Student: Which surface of the Thoeris protein ThsB TIR-like domain-containing protein, from Alphaproteobacteria, does this 91-residue minibinder cover?

Target: MGVIQGGLLILIGEKTKNLYKFVRWEIDLAIELELPIIAVNLNNSRFQDELCPPIIRDKCVVHVPFKLRPIQHAILNWPGEFKGLDLQTKAGGARHFNDGLYRQWE

Starting binder: MPLRISAVSRGSRVVEAFEILIEILERLARRNPNKKAADRLRRQIRRLRRIVEALEKRDESREYALSAYIDFSSGGGPIFLYVTFVDPDPD

Modelled complex:
């Protein structure tokens, strides 16, 4: 029940070792169940970062900086967008919001 | 849409993250036309704030592993919060 309706938001920090230690199971479950994943980069990268855990690297995950507006937009819009994508499109890899959208928030 | 929020980071960064999430929830509560649902969400926001205040900069160098279940949809669902300490990494 809750598993089908859920999604995952994870913070990508400076030390990925501890992320694996404590949250690997949540990441594995979200990938297995094809749940939407939002990756928030604590270093404010708008893109998939080098600290991104290998298990979600190049997966169809949206990457956002550590800022209110991008996080809010992702929370409200990414889950619905992700569920509407077909498998071929999901195989295209990491997702990012375009520069125009970020300019609206500046 | 309910989301599981997962983080492993220094306490100050965890506080910053939840302050952002609280602001998002407050915006949703202000826009919720259902008064009872908005009031339920505000009560859950207050609980979350008390927990975040307990985490504030008492020990900035210490890492926390946190997992929360937060419903950002209208109607405001339950908020579940799990917090544990991460021991310093021995080299």
């Amino acid at each position: 029940m809750g598993v089908i309706q859920g999604g995952l938001l994870i913070l990508i920090g400076e030390k990925t070792k501890n992320l694996y230690k404590f949250v690997r199971w949540e990441i594995d479950l979200a990938i297995e169940l094809e749940l939407p994943i939002i990756a928030v980069n604590l270093n404010n990268s708008r893109f998939q970062d080098e600290l991104c855990p290998p298990i979600i690297r190049d997966k169809c995950v949206v990457h956002v900086p550590f800022k209110l507006r991008p996080i809010q937009h992702a929370i409200l819009n990414w889950p619905g967008e992700f569920k509407g994508l077909d498998l071929q499109t999901k195989a295209g890899g990491a997702r990012h919001f375009n520069d125009g959208l970020y300019r609206q928030w500046e | 849409m309910p989301l599981r929020i997962s983080a492993v980071s220094r306490g100050s960064r965890v506080v910053e993250a939840f302050e952002i999430l609280i602001e998002i929830l407050e915006r949703l509560a202000r826009r919720n036309p259902n008064k009872k649902a908005a009031d339920r969400l505000r009560r859950q926001i207050r609980r979350l704030r008390r927990i975040v205040e307990a985490l504030e900069k008492r020990d900035e160098s210490r890492e926390y592993a946190l997992s929360a279940y937060i419903d950002f949809s209208s109607g405001g669902g339950p908020i579940f919060l799990y917090v544990t300490f991460v021991d310093p990494d021995p080299d």

Tutor: A largely hydrophobic one. The binder's first strand pairs with target G7, L9 and L11. Its first helix lies against target F66, L68 and I71, while its second strand faces the target helix bearing F22 and E26. All structures and binding effects here are computed, and confirming them would take experiments.

Student: Round 1 gives the binder I5V, I24V and F72N. Better, worse or a tie?

Tutor: Far worse, by prediction. Originally, strand residue I5 touches target L9, helix residue I24 meets target I71 and Q72, and loop residue F72 covers target I75. With all three smaller, no reliable complex emerges, and none can be blamed alone.

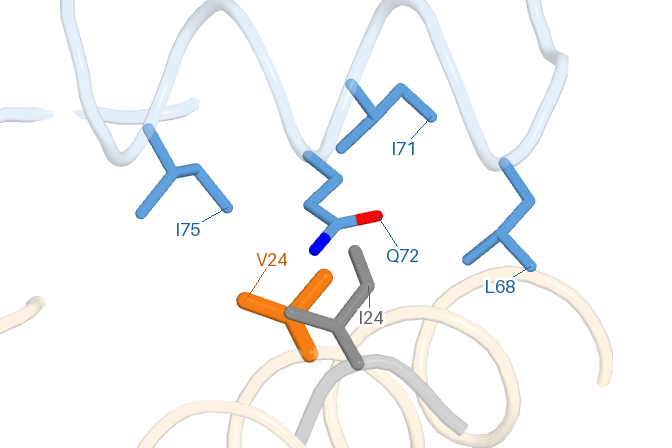
I24V beside target I71 and Q72, with the old side chain gray, the new orange and target residues blue. Each close-up shows one of several predicted models, with close polar atoms joined by dashes; a bond that most other predictions lack is treated as absent in the text.

Student: If built, would an E63W, A65F variant beat the starting design?

Tutor: Most likely, yes, and it becomes the current lead. On the second strand, position 63 trades a hydrogen bond to target N18 for packing against target E14 and K15. F65 meets target F22, as alanine does. The rings plausibly bury more surface.

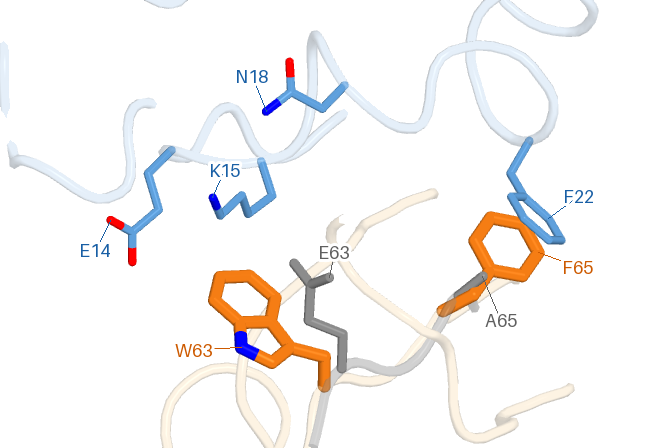
E63W and A65F with target E14, K15, N18 and F22.

Student: Do S6T, L21R and R27L weaken binding?

Tutor: Yes, predicted binding is far weaker, with no dependable placement. In the lead, S6 hydrogen-bonds to target E26, L21 grazes target I75, and R27 sits near target R69. A charge at 21 might disrupt hydrophobic packing, but that mutation isn't isolated.

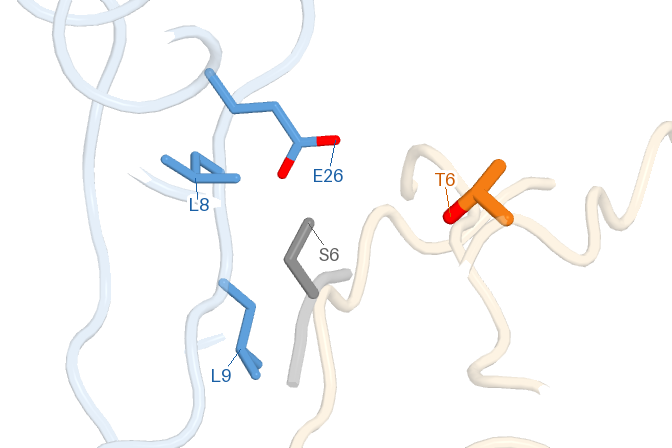
S6T overlaid on the earlier design's pose, near target L8, L9 and E26.

Student: Could you say whether the binder attaches better after P2D, F65Y and S73D?

Tutor: No, it is modelled about as before, so the lead stays. Y65 keeps target F22, adds target V23 and hydrogen-bonds to target W25 and E26. D2 loses proline's packing on target G6, perhaps offsetting that. Loop position 73 has no lasting partner either way.

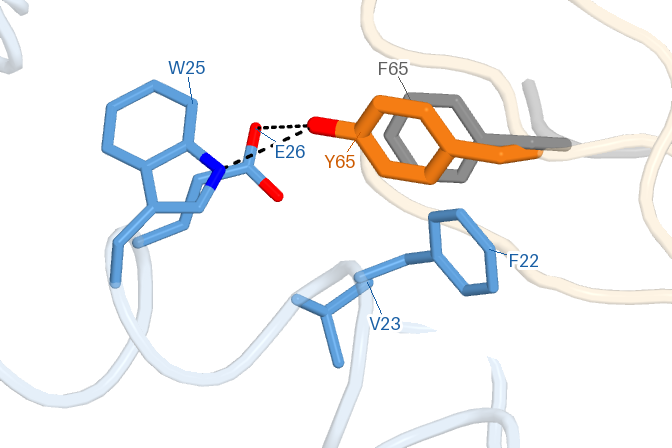
F65Y among target F22, V23, W25 and E26.

Student: How would you tag L3V with R10S: better, worse or tie?

Tutor: Worse, as computed. On the first strand, L3 rests against target G7 and I75, which the shorter valine hardly reaches. S10 also gives up arginine's faint contact with target E14.

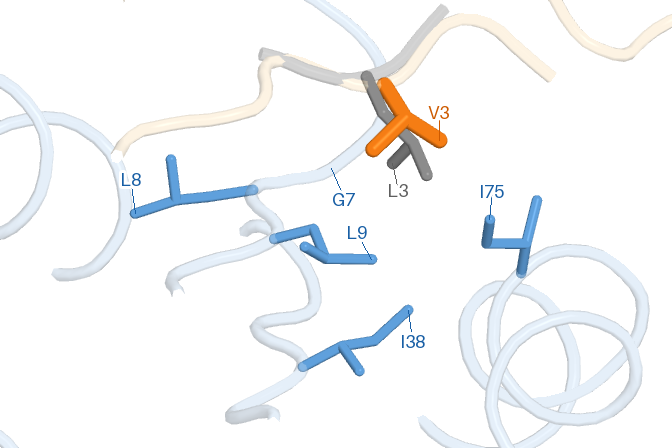
L3V near target G7, L9 and I75.

Student: Would a binder built with P2R, E23Y and D89N outdo the current lead?

Tutor: Probably not; it is expected to fall short. R2 loses packing on target G6, while Y23 retains target L68. At loop position 89, a salt bridge to target K15 becomes a hydrogen bond, possibly costing electrostatic attraction.

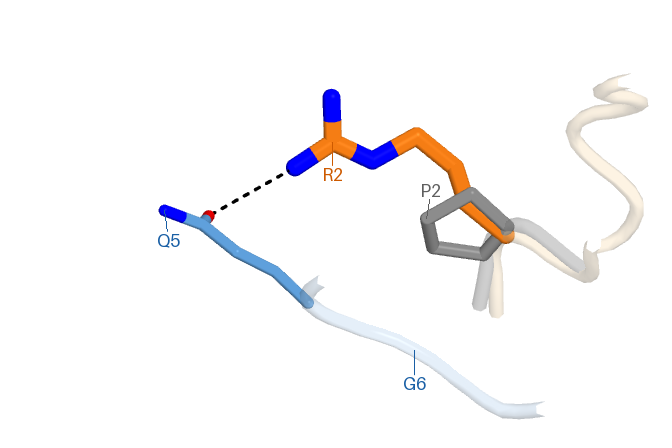
P2R beside target Q5 and G6.

Student: Do F72V and D87Y make it a weaker binder?

Tutor: Yes, much weaker in the prediction, which finds no convincing complex. Loop residue D87 has no stable target contact, so losing F72's ring against target I75 is the likelier cause.

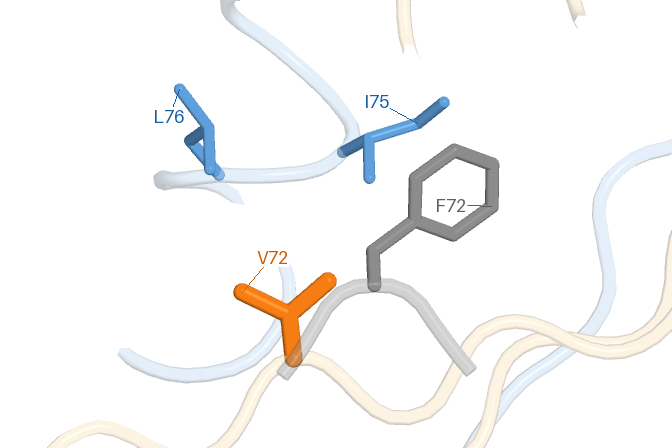
F72V with target I75 and L76.

Student: Does it attach better after S6V, R13D and I51S?

Tutor: Yes, predicted attachment improves, making this the current lead. V6 keeps the backbone pairing and exchanges serine's hydrogen bond to target E26 for contact with target L8, I10, L19 and V23, a greasy pocket that seems to suit valine. D13 still touches target L42 but loses the hydrogen bond there and contact with target F66. Position 51, on the second helix, is outside the interface.

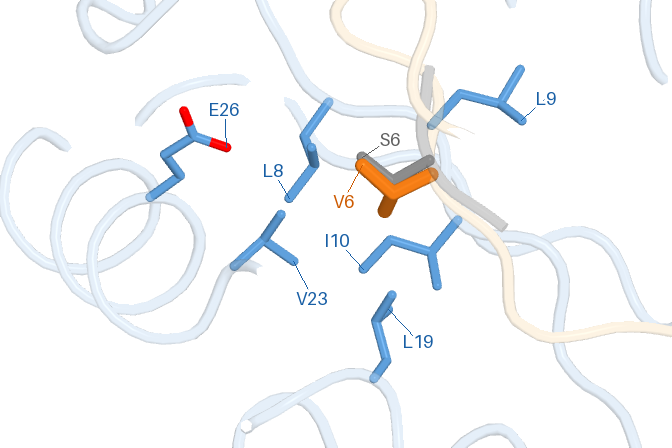
S6V among target L8, I10, L19, V23 and E26.

Student: Round 9 brings P2D and R10S. Better, worse or even?

Tutor: Computed binding is worse. D2 preserves the backbone bond to target G7 but stops packing against target G6, and S10 no longer brushes target E14. Either loss could matter.

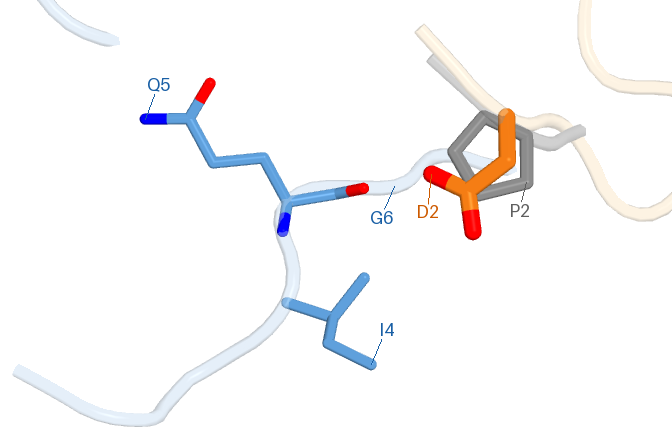
P2D near target I4, Q5 and G6.

Student: Supposing A17F with I24L were made, would it beat the lead?

Tutor: Probably not; they are predicted to be even. On the first helix, A17 touches only target F66, whereas F17 also reaches target L9, L11 and I71. L24 shifts from target L68 and I71 toward I75 and L76, and binder I20 loses target F66. Gains and losses may cancel.

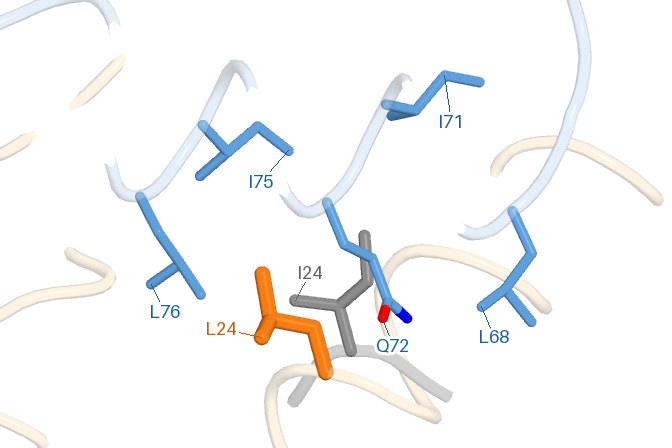
I24L with target L68, I71, Q72, I75 and L76.

Student: Is binding weaker with L3Q and F65G?

Tutor: Yes, far weaker as modelled, with no trustworthy bound arrangement. Glutamine puts a polar group where L3 meets target G7 and I75, and glycine removes the ring covering target L19, F22 and V23. Both plausibly strip away hydrophobic support.

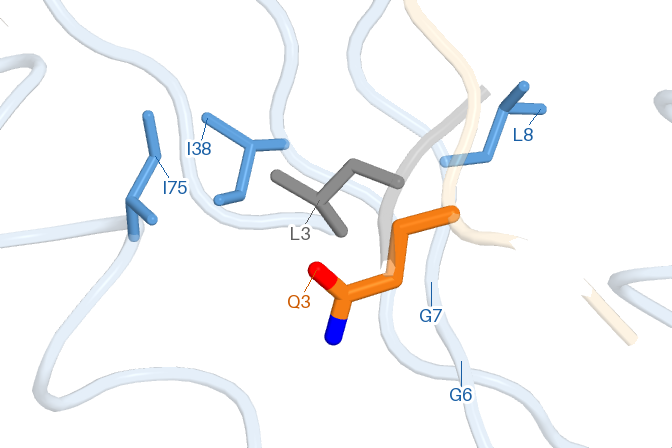
L3Q near target G7, I38 and I75.

Student: Can you say whether R4N, V6R and W63F improve attachment?

Tutor: They leave it about the same, by prediction. N4 loses the salt bridge to target E26 but hydrogen-bonds to the backbone of target Q5 and G7. R6 takes over that bridge, perhaps compensating, and still touches target L19 and V23. F63 keeps target K15.

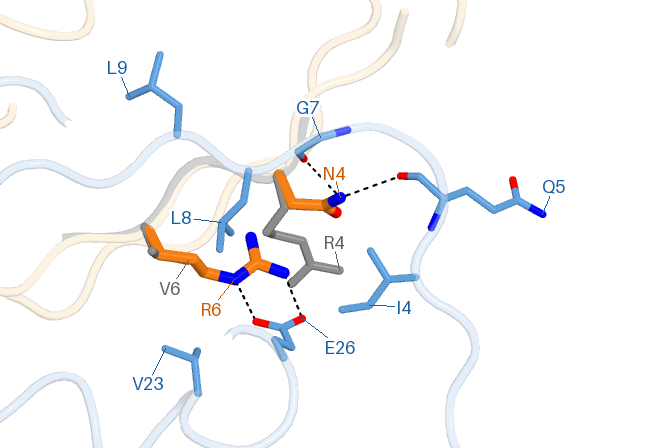
V6R and R4N with target Q5, G7, V23 and E26.

Student: Which label fits E23H with L28A: better, worse or tie?

Tutor: Worse is the prediction. H23 still meets target L68, but A28 loses leucine's light touch on target L76. Binder I24 also loses target I71, and binder R27 its bond to target Q72, suggesting a less snug helix.

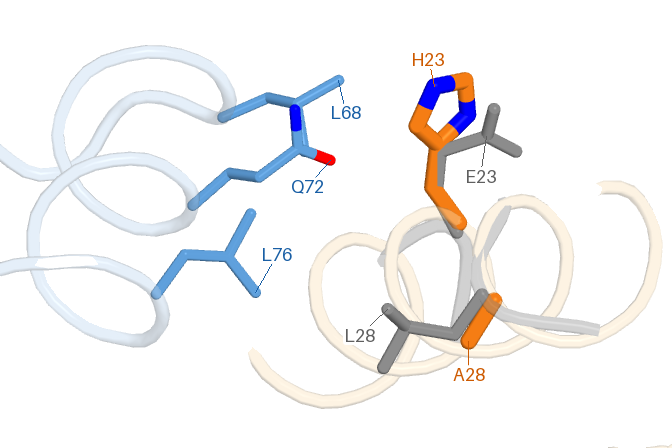
E23H and L28A beside target L68, Q72 and L76.

Student: Would an I20T, R27I variant bind better than the current lead?

Tutor: Probably not; it falls short in the modelling. I20 nestles among target F66, L68 and I71, and the smaller, polar threonine keeps only L68. I27 removes a positive charge near target R69 but sacrifices the hydrogen bond to target Q72.

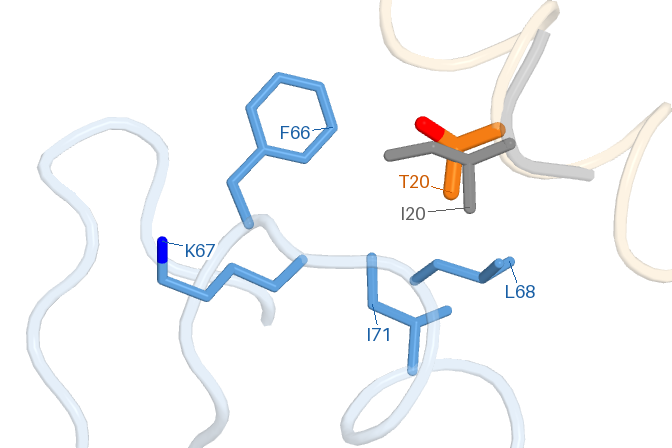
I20T near target F66, L68 and I71.

Student: Do A7H and R27Y weaken it?

Tutor: Yes, predicted binding drops sharply, leaving no credible pose. A7 sits against target L11, where histidine may be too bulky. Tyrosine also replaces the arginine bonded to target Q72, so the cause is uncertain.

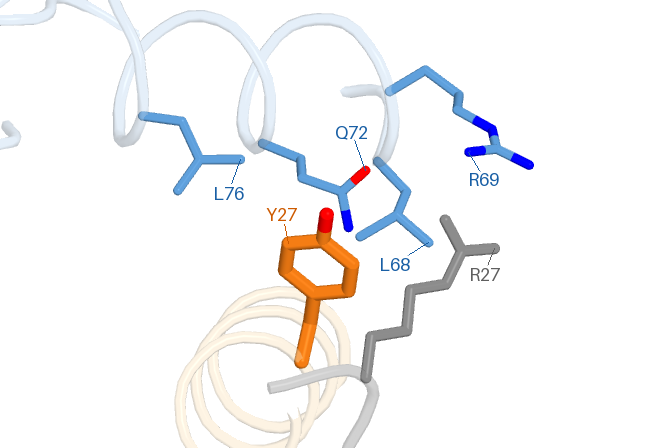
R27Y with target L68, R69, Q72 and L76.

Student: After R4F and A17S, does it hold on better?

Tutor: No, far less well, as computed. F4 keeps the strand pairing and touches target L8 and E26, but cannot form arginine's salt bridge. S17 only skims target F66, where alanine packs. Both changes may contribute.

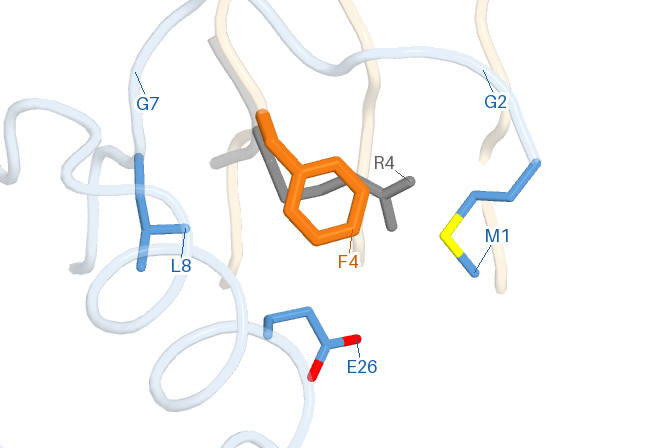
R4F beside target G7, L8 and E26.

Student: Round 17 makes S9A and A17L. Better, worse or tied?

Tutor: Predicted better, and it becomes the current lead. L17 keeps target F66 and adds target L11, plausibly filling space that alanine leaves empty. A9, on the first strand, only grazes target L11 and L42, though its share cannot be separated.

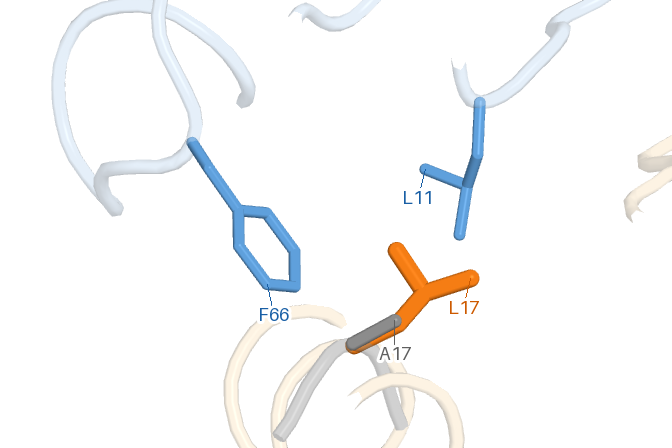
A17L with target L11 and F66.

Student: If built with P2V, R27Q and P90L, would it surpass the lead?

Tutor: Probably not; expected binding is level. V2 loses packing on target G6. Q27 keeps the bond to target Q72 without a like charge near target R69. In the tail, L90 swaps packing on target N18 and K21 for a backbone hydrogen bond to K21.

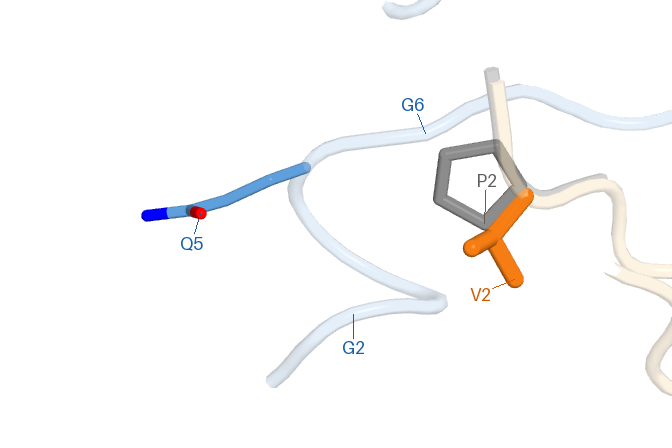
P2V near target G2, Q5 and G6.

Student: Which design is best overall?

Tutor: The one carrying S6V, S9A, R13D, A17L, I51S, E63W and A65F. It is predicted to bind far better than the start, with a confidently modelled interface.

Its sequence: MPLRIVAVARGSDVVELFEILIEILERLARRNPNKKAADRLRRQIRRLRRSVEALEKRDESRWYFLSAYIDFSSGGGPIFLYVTFVDPDPD

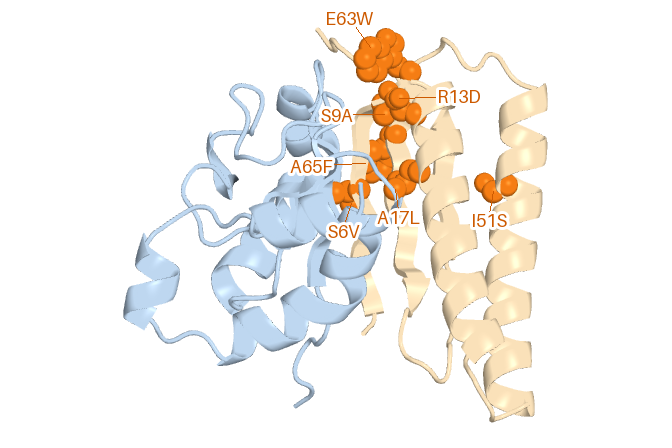
The final complex, with the target pale blue, the binder pale orange and side chains differing from the start as orange spheres.

Student: What does this target want from a binder?

Tutor: Since mutations come in groups, individual preferences are inferences. The predictions favor a first strand paired with target G7, L9 and L11, with proline at binder position 2, leucine at 3, valine at 6 and something small at 7. They also favor an arginine reaching target E26, from position 4 or possibly 6.

On one flank, they favor hydrophobic binder residues at 17, 20 and 24 against target L11, F66, L68 and I71, plus binder F72 over target I75. On the other, they favor aromatics at binder 63 and 65 against target K15 and F22, with binder D89 pairing with that lysine.

They disfavor shrinking the hydrophobic anchors, making them polar, or leaving target E26 without a charged partner. Extra contacts alone do not guarantee better predicted binding.